# Mutating a minibinder against gp18

The target is the cyanophage baseplate Pam3 plug gp18 domain-containing protein from Morganellaceae.

Target sequence: MVGIVEIPLSPKNQQFDVQLNGINYKMRLMWRDIAGWILDIMTLDSEPIINGLPLVFGVNLLEQYCHLGFNGSLVFYGDINQQKPYRNNLGKEDRLYFVVS

Starting minibinder sequence: QYYRRLKIKTAKGEEIEYVDPFSEKEIENIRRHYERLKKSGANSPLLKLLEALVELIEEEEEEEEEEEQ

A model of the two together, with the target as the first chain:
């Protein structure tokens, strides 16, 4: 009964529109040499909602933002034997999911 | 082949289903991780994700067994 949605990514800086739990957002994803992949979430008009979310494995990236009405969890998941993300694994072994509440 | 069901909506509200097969390594890692986390008793978004992925994997395994008969 739990719905999941993958947000398809590729290993490049990118910006795209996505619908999460019925609400449209704009996402921007940037690779930073030290921090890894950094996600920004914005309105469709590019007004910031959340800036600077690092893609960290295995946690709800939206845990501190439940008051913003996402009504779901954003989980970055990959190879459990890998302790740090590699840039080129994005969209292949390392994938971003939205888990609908 | 094993599939994940992926639903993506555009700004127009269209729903696109994307299906991508799991590798054998991904299947084993997902199952092992699910069992470990389930034993810990945590009810977390990660556990919910892993439960959904295991269900998809088990559906595909049942289909493969039927085809082989």
């Amino acid at each position: 009964m739990v719905g999941i949605v993958e947000i398809p990514l590729s290993p490049k800086n990118q910006q795209f529109d996505v619908q999460l739990n019925g609400i449209n957002y704009k996402m921007r994803l940037m690779w930073r040499d030290i921090a890894g992949w950094i996600l920004d979430i914005m309105t469709l008009d590019s007004e910031p909602i959340i800036n600077g979310l690092p893609l960290v494995f295995g946690v709800n990236l939206l845990e501190q933002y439940c008051h913003l009405g996402f009504n779901g969890s954003l989980v970055f998941y990959g190879d459990i034997n890998q302790q740090k993300p590699y840039r080129n694994n994005l969209g292949k072994e390392d994938r971003l999911y939205f888990v609908v509440s | 082949q094993y599939y994940r069901r992926l639903k993506i909506k555009t700004a127009k509200g269209e729903e696109i289903e994307y299906v991508d097969p799991f590798s054998e390594k991904e299947i084993e890692n997902i199952r092992r991780h699910y069992e470990r986390l389930k034993k810990s008793g945590a009810n977390s978004p990660l556990l919910k994700l892993l439960e959904a992925l295991v269900e998809l994997i088990e559906e595909e395994e049942e289909e493969e067994e039927e085809e082989e008969q």

All structures and binding outcomes here are computed predictions, and none comes from an experiment.

## The binder's helices and the target's sheet

The first candidate, with binder mutations K7->I, R36->I and K48->A, is predicted to bind about as well as the starting design. Binder K48 rests against target V99, whereas the shorter alanine only grazes V99 and V2. Binder I7 brushes target V5, and position 36 has no lasting contact either way. The starting design remains the incumbent, the best design so far and the base for each new candidate.

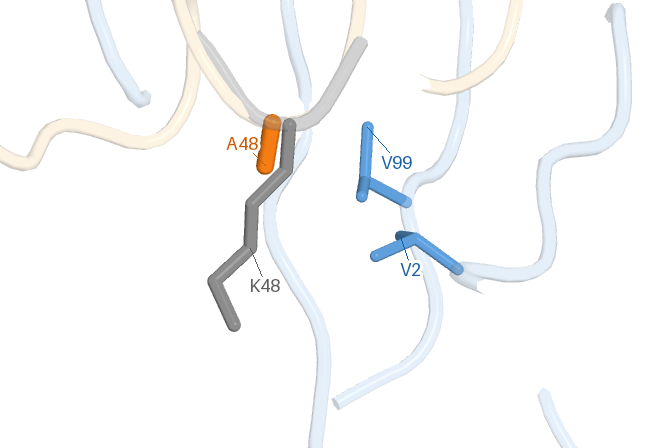
Binder K48->A beside target V2 and V99, with the old side chain gray, the new one orange and target residues blue. These views use one predicted model apiece and draw its polar contacts as dashes; a bond that most other predictions lack is treated as absent in the text.

It seems that R4->Y, P45->I and L50->F, placed in the incumbent, are very unfavorable to predicted binding. Binder P45 normally sits against target N60 and S73, and binder L50 against target Y77, while R4 has no regular partner. The candidate cannot be placed reliably on the target. Larger side chains may crowd this face of helix 2, though no mutation is isolated.

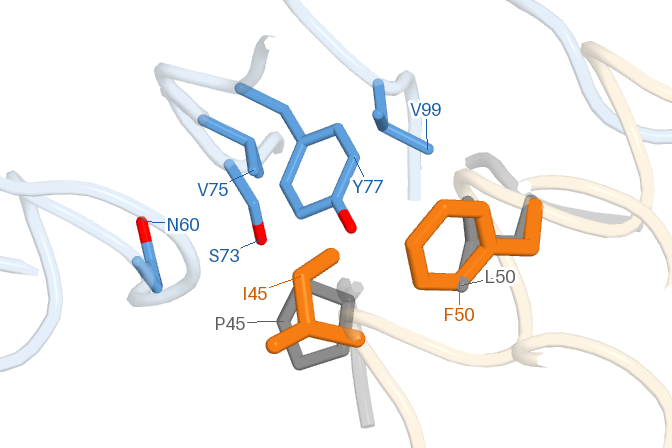
Binder P45->I and L50->F with target N60, S73, V75, Y77 and V99.

The combination L6->R, A11->S, N29->T and L53->G is worth a look, because it severely impairs modelled binding. In the incumbent, binder N29 meets target I80 and binder L53 meets target Y97, while L6 and A11 lack steady contacts. No dependable complex emerges. Glycine removes a hydrophobic side chain and tends to destabilize helices, so it is one plausible contributor.

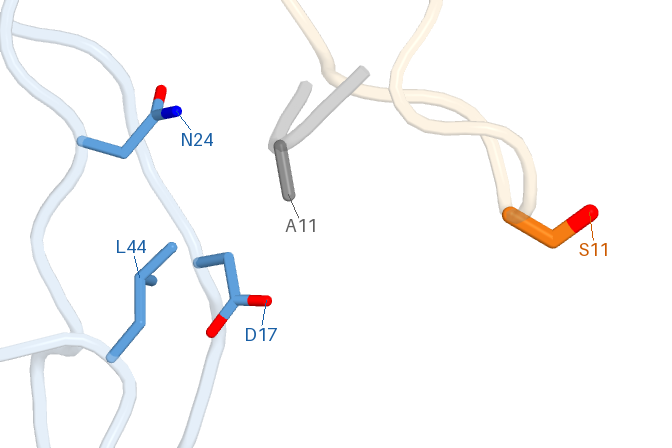
Binder A11->S, laid onto the earlier design's pose, with target D17, N24 and L44.

What L6->V, D20->F and L49->S do is sharply reduce predicted binding. The two loop positions have no consistent partners, but binder L49, on helix 2, nestles among target I4, V75, Y77, Y97 and V99. A small, polar serine probably suits that hydrophobic patch poorly, although the candidate's placement is too uncertain to show new contacts.

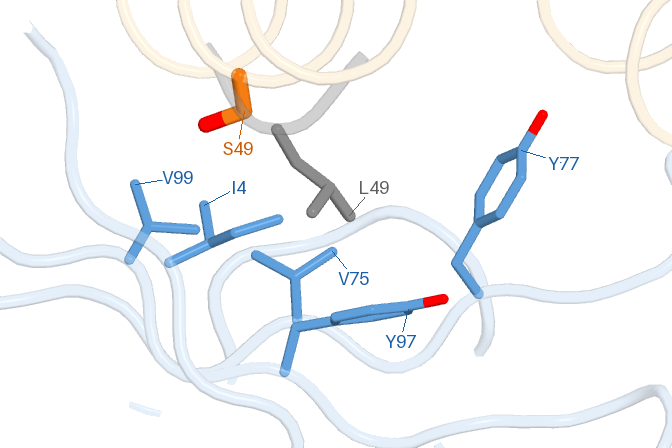
Binder L49->S, laid onto the earlier design's pose, with target I4, V75, Y77, Y97 and V99.

Mutation H33->E is predicted to be affinity-preserving. Binder H33, on helix 1, hydrogen-bonds to target Y77 and lies against Y77 and I80. Glutamate keeps only the I80 contact, suggesting that the hydrogen bond is dispensable in this design. The incumbent keeps its histidine.

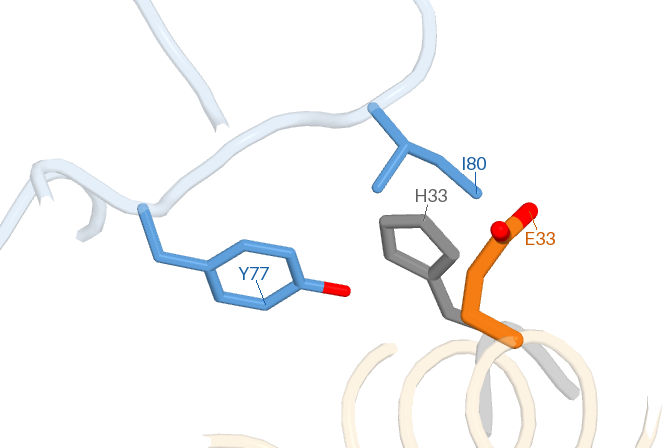
Binder H33->E with target Y77 and I80.

## The binder's long loop and helix 1

Here is how the F22->Y candidate fares: it is predicted to bind the target better. Phenylalanine at this loop position has no stable contact. Tyrosine hydrogen-bonds to target E6 and Y97 and leans on R95, so its added hydroxyl probably anchors the ring. Elsewhere, binder E55 gains contact with target M1, and binder N29 loses its packing against target I80. This candidate becomes the incumbent.

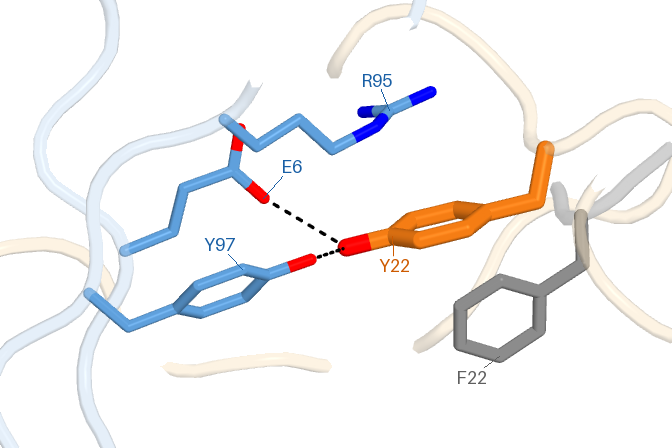
Binder F22->Y with target E6, R95 and Y97.

The K12->Q candidate is a weaker predicted binder than the incumbent. Glutamine adds a hydrogen bond to the backbone of target D17, where lysine had no steady partner. However, binder A11 loses its backbone pairing with target Q19, and binder Y22 its bond to target E6. Binder I8 also shifts from target I4 to E6, and binder E26 nears the like-charged target E93. These rearrangements may outweigh the new bond.

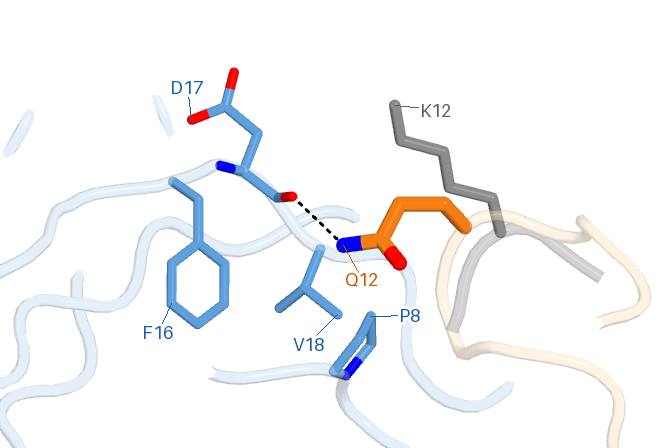
Binder K12->Q with target P8, F16, D17 and V18.

Together, T10->R, D20->W and L53->V seem strongly unfavorable to computed binding. Binder D20 forms a salt bridge with target K92 and a backbone hydrogen bond to R95, while tryptophan merely rests on R95. Binder L53 covers target I4 and Y97, but valine hardly reaches I4. Position 10 stays against target P8, and binder Y22 again loses its bond to target E6. Both lost polar bonds and thinner packing could contribute.

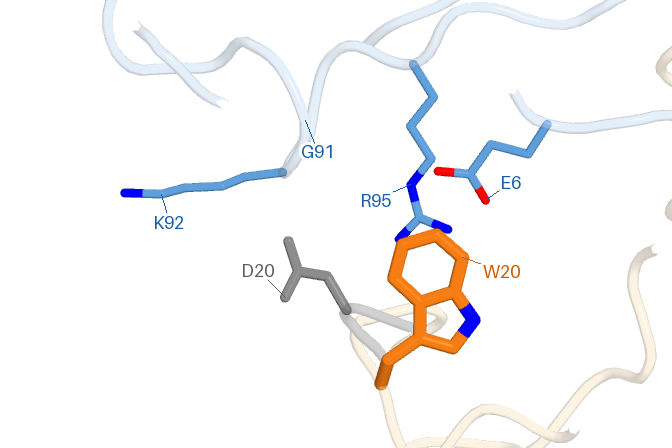
Binder D20->W with target E6, G91, K92 and R95.

The set I8->V, K9->P, K25->R and N29->Q deserves a look, because it improves predicted binding. On helix 1, R25 forms salt bridges with target D79 and E93 that lysine did not. N29 only skimmed target Y77, whereas the longer glutamine hydrogen-bonds to the backbone of target G78 and I80. In the binder's loop, position 8 moves from target I4 and Y97 to E6, and P9 preserves the backbone pairing with E6. The new polar contacts are a likely explanation, though none is tested alone. All four mutations enter the incumbent.

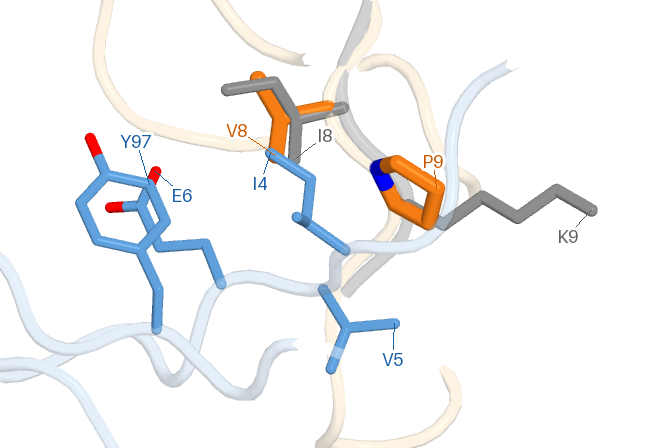
Binder I8->V and K9->P with target I4, V5, E6 and Y97.

The effect of K12->Q, E26->M and H33->E is to reduce modelled binding. Binder K12 now hydrogen-bonds to the backbone of target P8 and lies along P8 and F16, where glutamine makes only glancing contacts. Methionine touches target G78, D79 and E93 but gives up the salt bridge from binder E26 to target R95. Binder E33 loses target Y77, a loss tolerated earlier, which makes the other two mutations likelier causes.

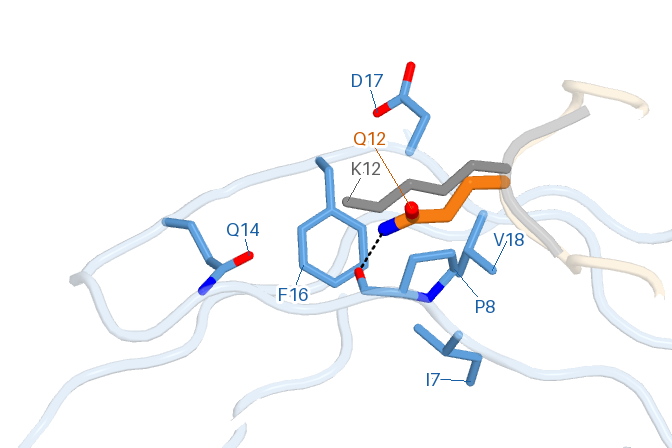
Binder K12->Q with target I7, P8, Q14, F16, D17 and V18.

## Around target Y77, R95 and Y97

The candidate with E26->K, L49->V and E55->V is computed to be strongly affinity-lowering. Binder position 26 trades its salt bridge with target R95 for one with E93. Binder V49 retains most of the hydrophobic patch but no longer reaches target Y77, and binder V55 settles against target V2. Binder P21 also loses its backbone bond to target R95. The gains apparently fail to offset the losses.

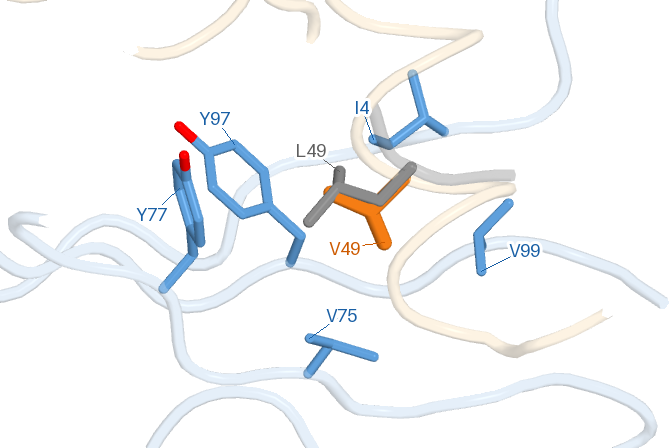
Binder L49->V with target I4, V75, Y77, Y97 and V99.

Here is the result for P21->Y: the candidate is predicted to bind far worse. The backbone hydrogen bond to target R95 survives, but binder V8 and P9 lose target E6, and binder T10 loses target P8. Binder R4 and L6 move up to the target instead. Proline restricts backbone rotation, so it may hold the loop in a shape that lets distant residues make their contacts.

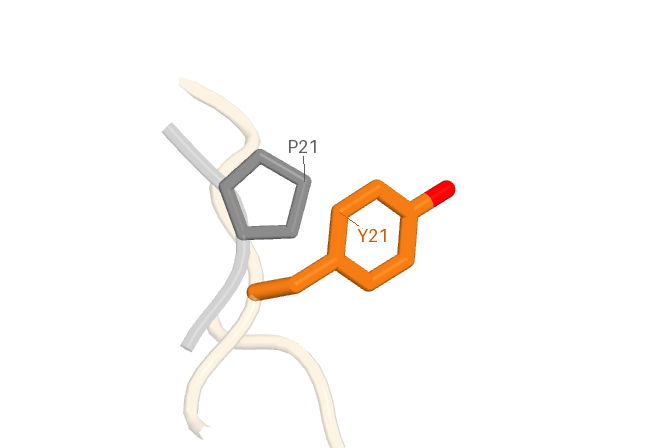
Binder P21->Y, with no target residue near enough to be drawn.

The candidate carrying Y22->N, R25->P and K48->L is a much weaker predicted binder than the incumbent. Asparagine loses tyrosine's hydrogen bonds to target E6 and Y97, and proline loses arginine's salt bridges to target D79 and E93. Neighboring binder D20 and P21 also release target R95. Binder L48 sits more firmly on target V99, but that seems a poor exchange for the polar network.

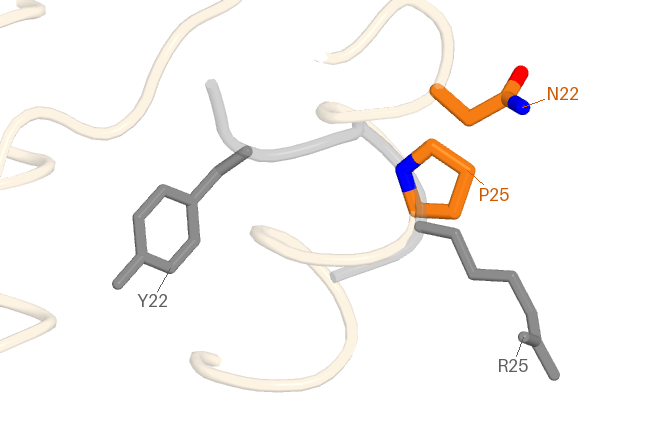
Binder Y22->N and R25->P, with the old binder laid onto the new pose and no target residue near enough to be drawn.

It appears that L50->A, placed in the incumbent, is highly unfavorable to predicted binding. Leucine presses against target Y77, while alanine makes no lasting contact. Binder I30 picks up Y77 without rescuing the design. This single mutation shows that position 50 matters, perhaps because leucine both covers the aromatic ring and supports the binder's own fold.

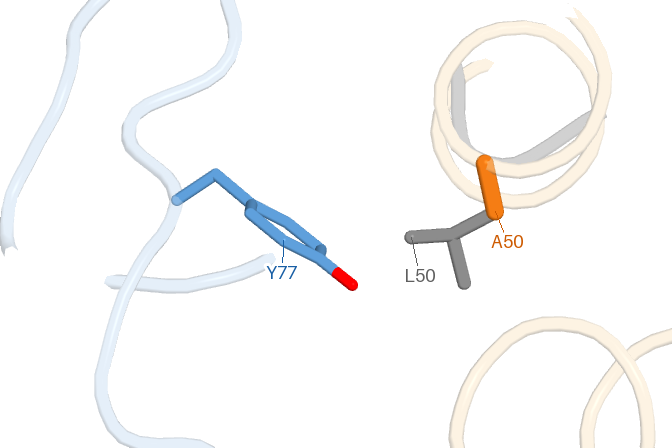
Binder L50->A with target Y77.

The trio L49->F, E55->Y and L56->Y merits a look, because it greatly impairs modelled binding. In the incumbent, L49 fills the hydrophobic patch, L56 rests on target V2, and E55 just reaches V2. With three aromatic replacements on helix 2, no trustworthy bound arrangement is found. Excess bulk is a reasonable guess, but there are no new contacts to check it against.

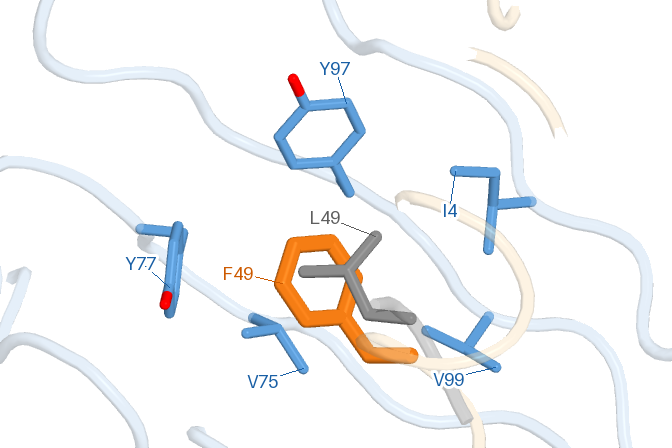
Binder L49->F with target I4, V75, Y77, Y97 and V99.

## The binder's loop beside target P8

What K12->Q does alone in this incumbent is reduce predicted binding. Glutamine stays against target P8 but loses lysine's hydrogen bond to that backbone and its contact with target F16. Lysine's longer chain may fit better here. Since it was also preferred when it had no steady contact, an effect on loop shape is possible too.

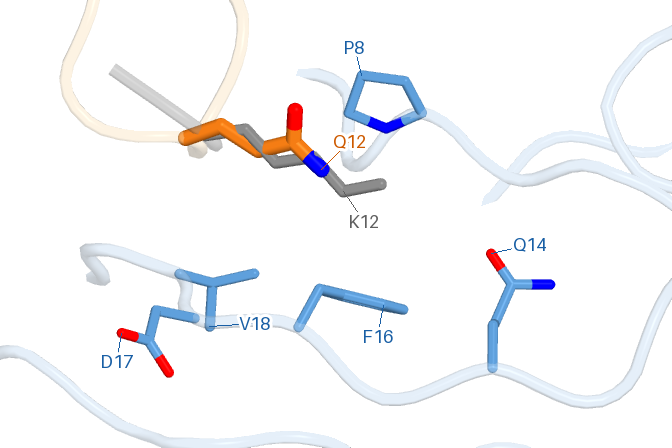
Binder K12->Q with target P8, Q14, F16, D17 and V18.

The candidate with T10->D, E14->G and E15->G is predicted to be affinity-enhancing. Aspartate rests on target P8 as threonine did. Neither glutamate had a regular partner, and of the glycines only G14 brushes the target, at Q19. Binder P9 gains contact with target V5. These small changes do not clearly explain the gain, though glycine may let the loop turn more easily. All three mutations are kept.

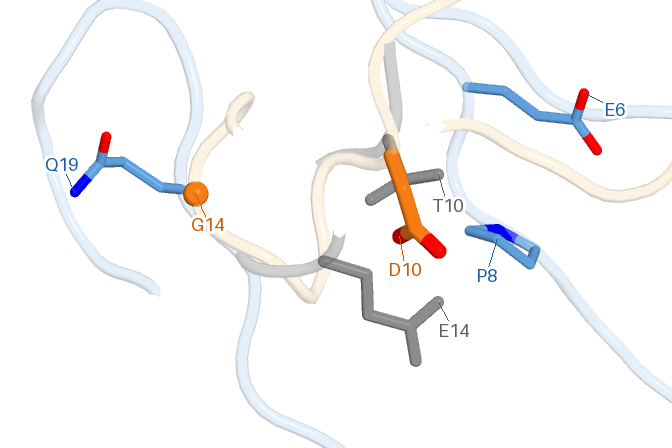
Binder T10->D and E14->G with target E6, P8 and Q19.

## The whole interface

The best design overall carries I8->V, K9->P, T10->D, E14->G, E15->G, F22->Y, K25->R and N29->Q. It is predicted to bind far better than the starting design, and its interface is modelled with confidence.

Final sequence: QYYRRLKVPDAKGGGIEYVDPYSEREIEQIRRHYERLKKSGANSPLLKLLEALVELIEEEEEEEEEEEQ

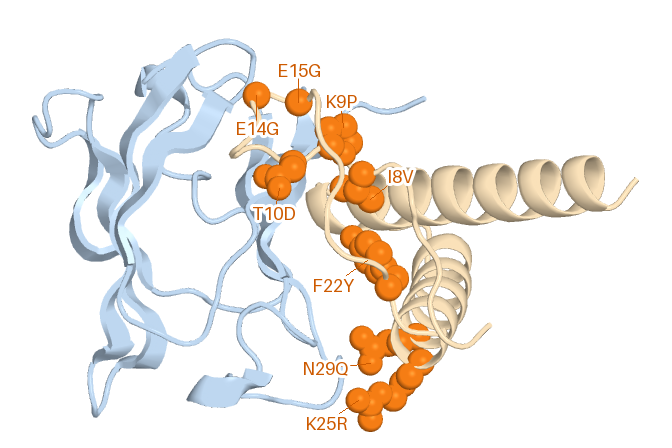
The final complex, with the target pale blue, the binder pale orange and side chains that differ from the start shown as orange spheres.

The predictions favor leucines at binder positions 49, 50 and 53, covering the target's sheet around I4, V75, Y77, Y97 and V99. Every candidate that shrinks or enlarges one of them fares far worse, although only position 50 is tested alone. Positions 33 and 48 look more tolerant, at least in the starting design.

Around that patch, the predictions favor polar side chains with enough reach. The clearest case is tyrosine at binder position 22, bonding to target E6 and Y97. Grouped mutations also support binder R25 facing target E93, binder E26 facing target R95, and binder Q29 meeting the target's backbone at G78.

Along the loop, the predictions favor backbone pairing of binder positions 9 and 11 with target E6 and Q19, together with lysine at binder position 12 and proline at 21. They argue against resizing the central leucines, stripping the polar contacts around target R95, or adding a contact at the cost of pulling the loop away from the target.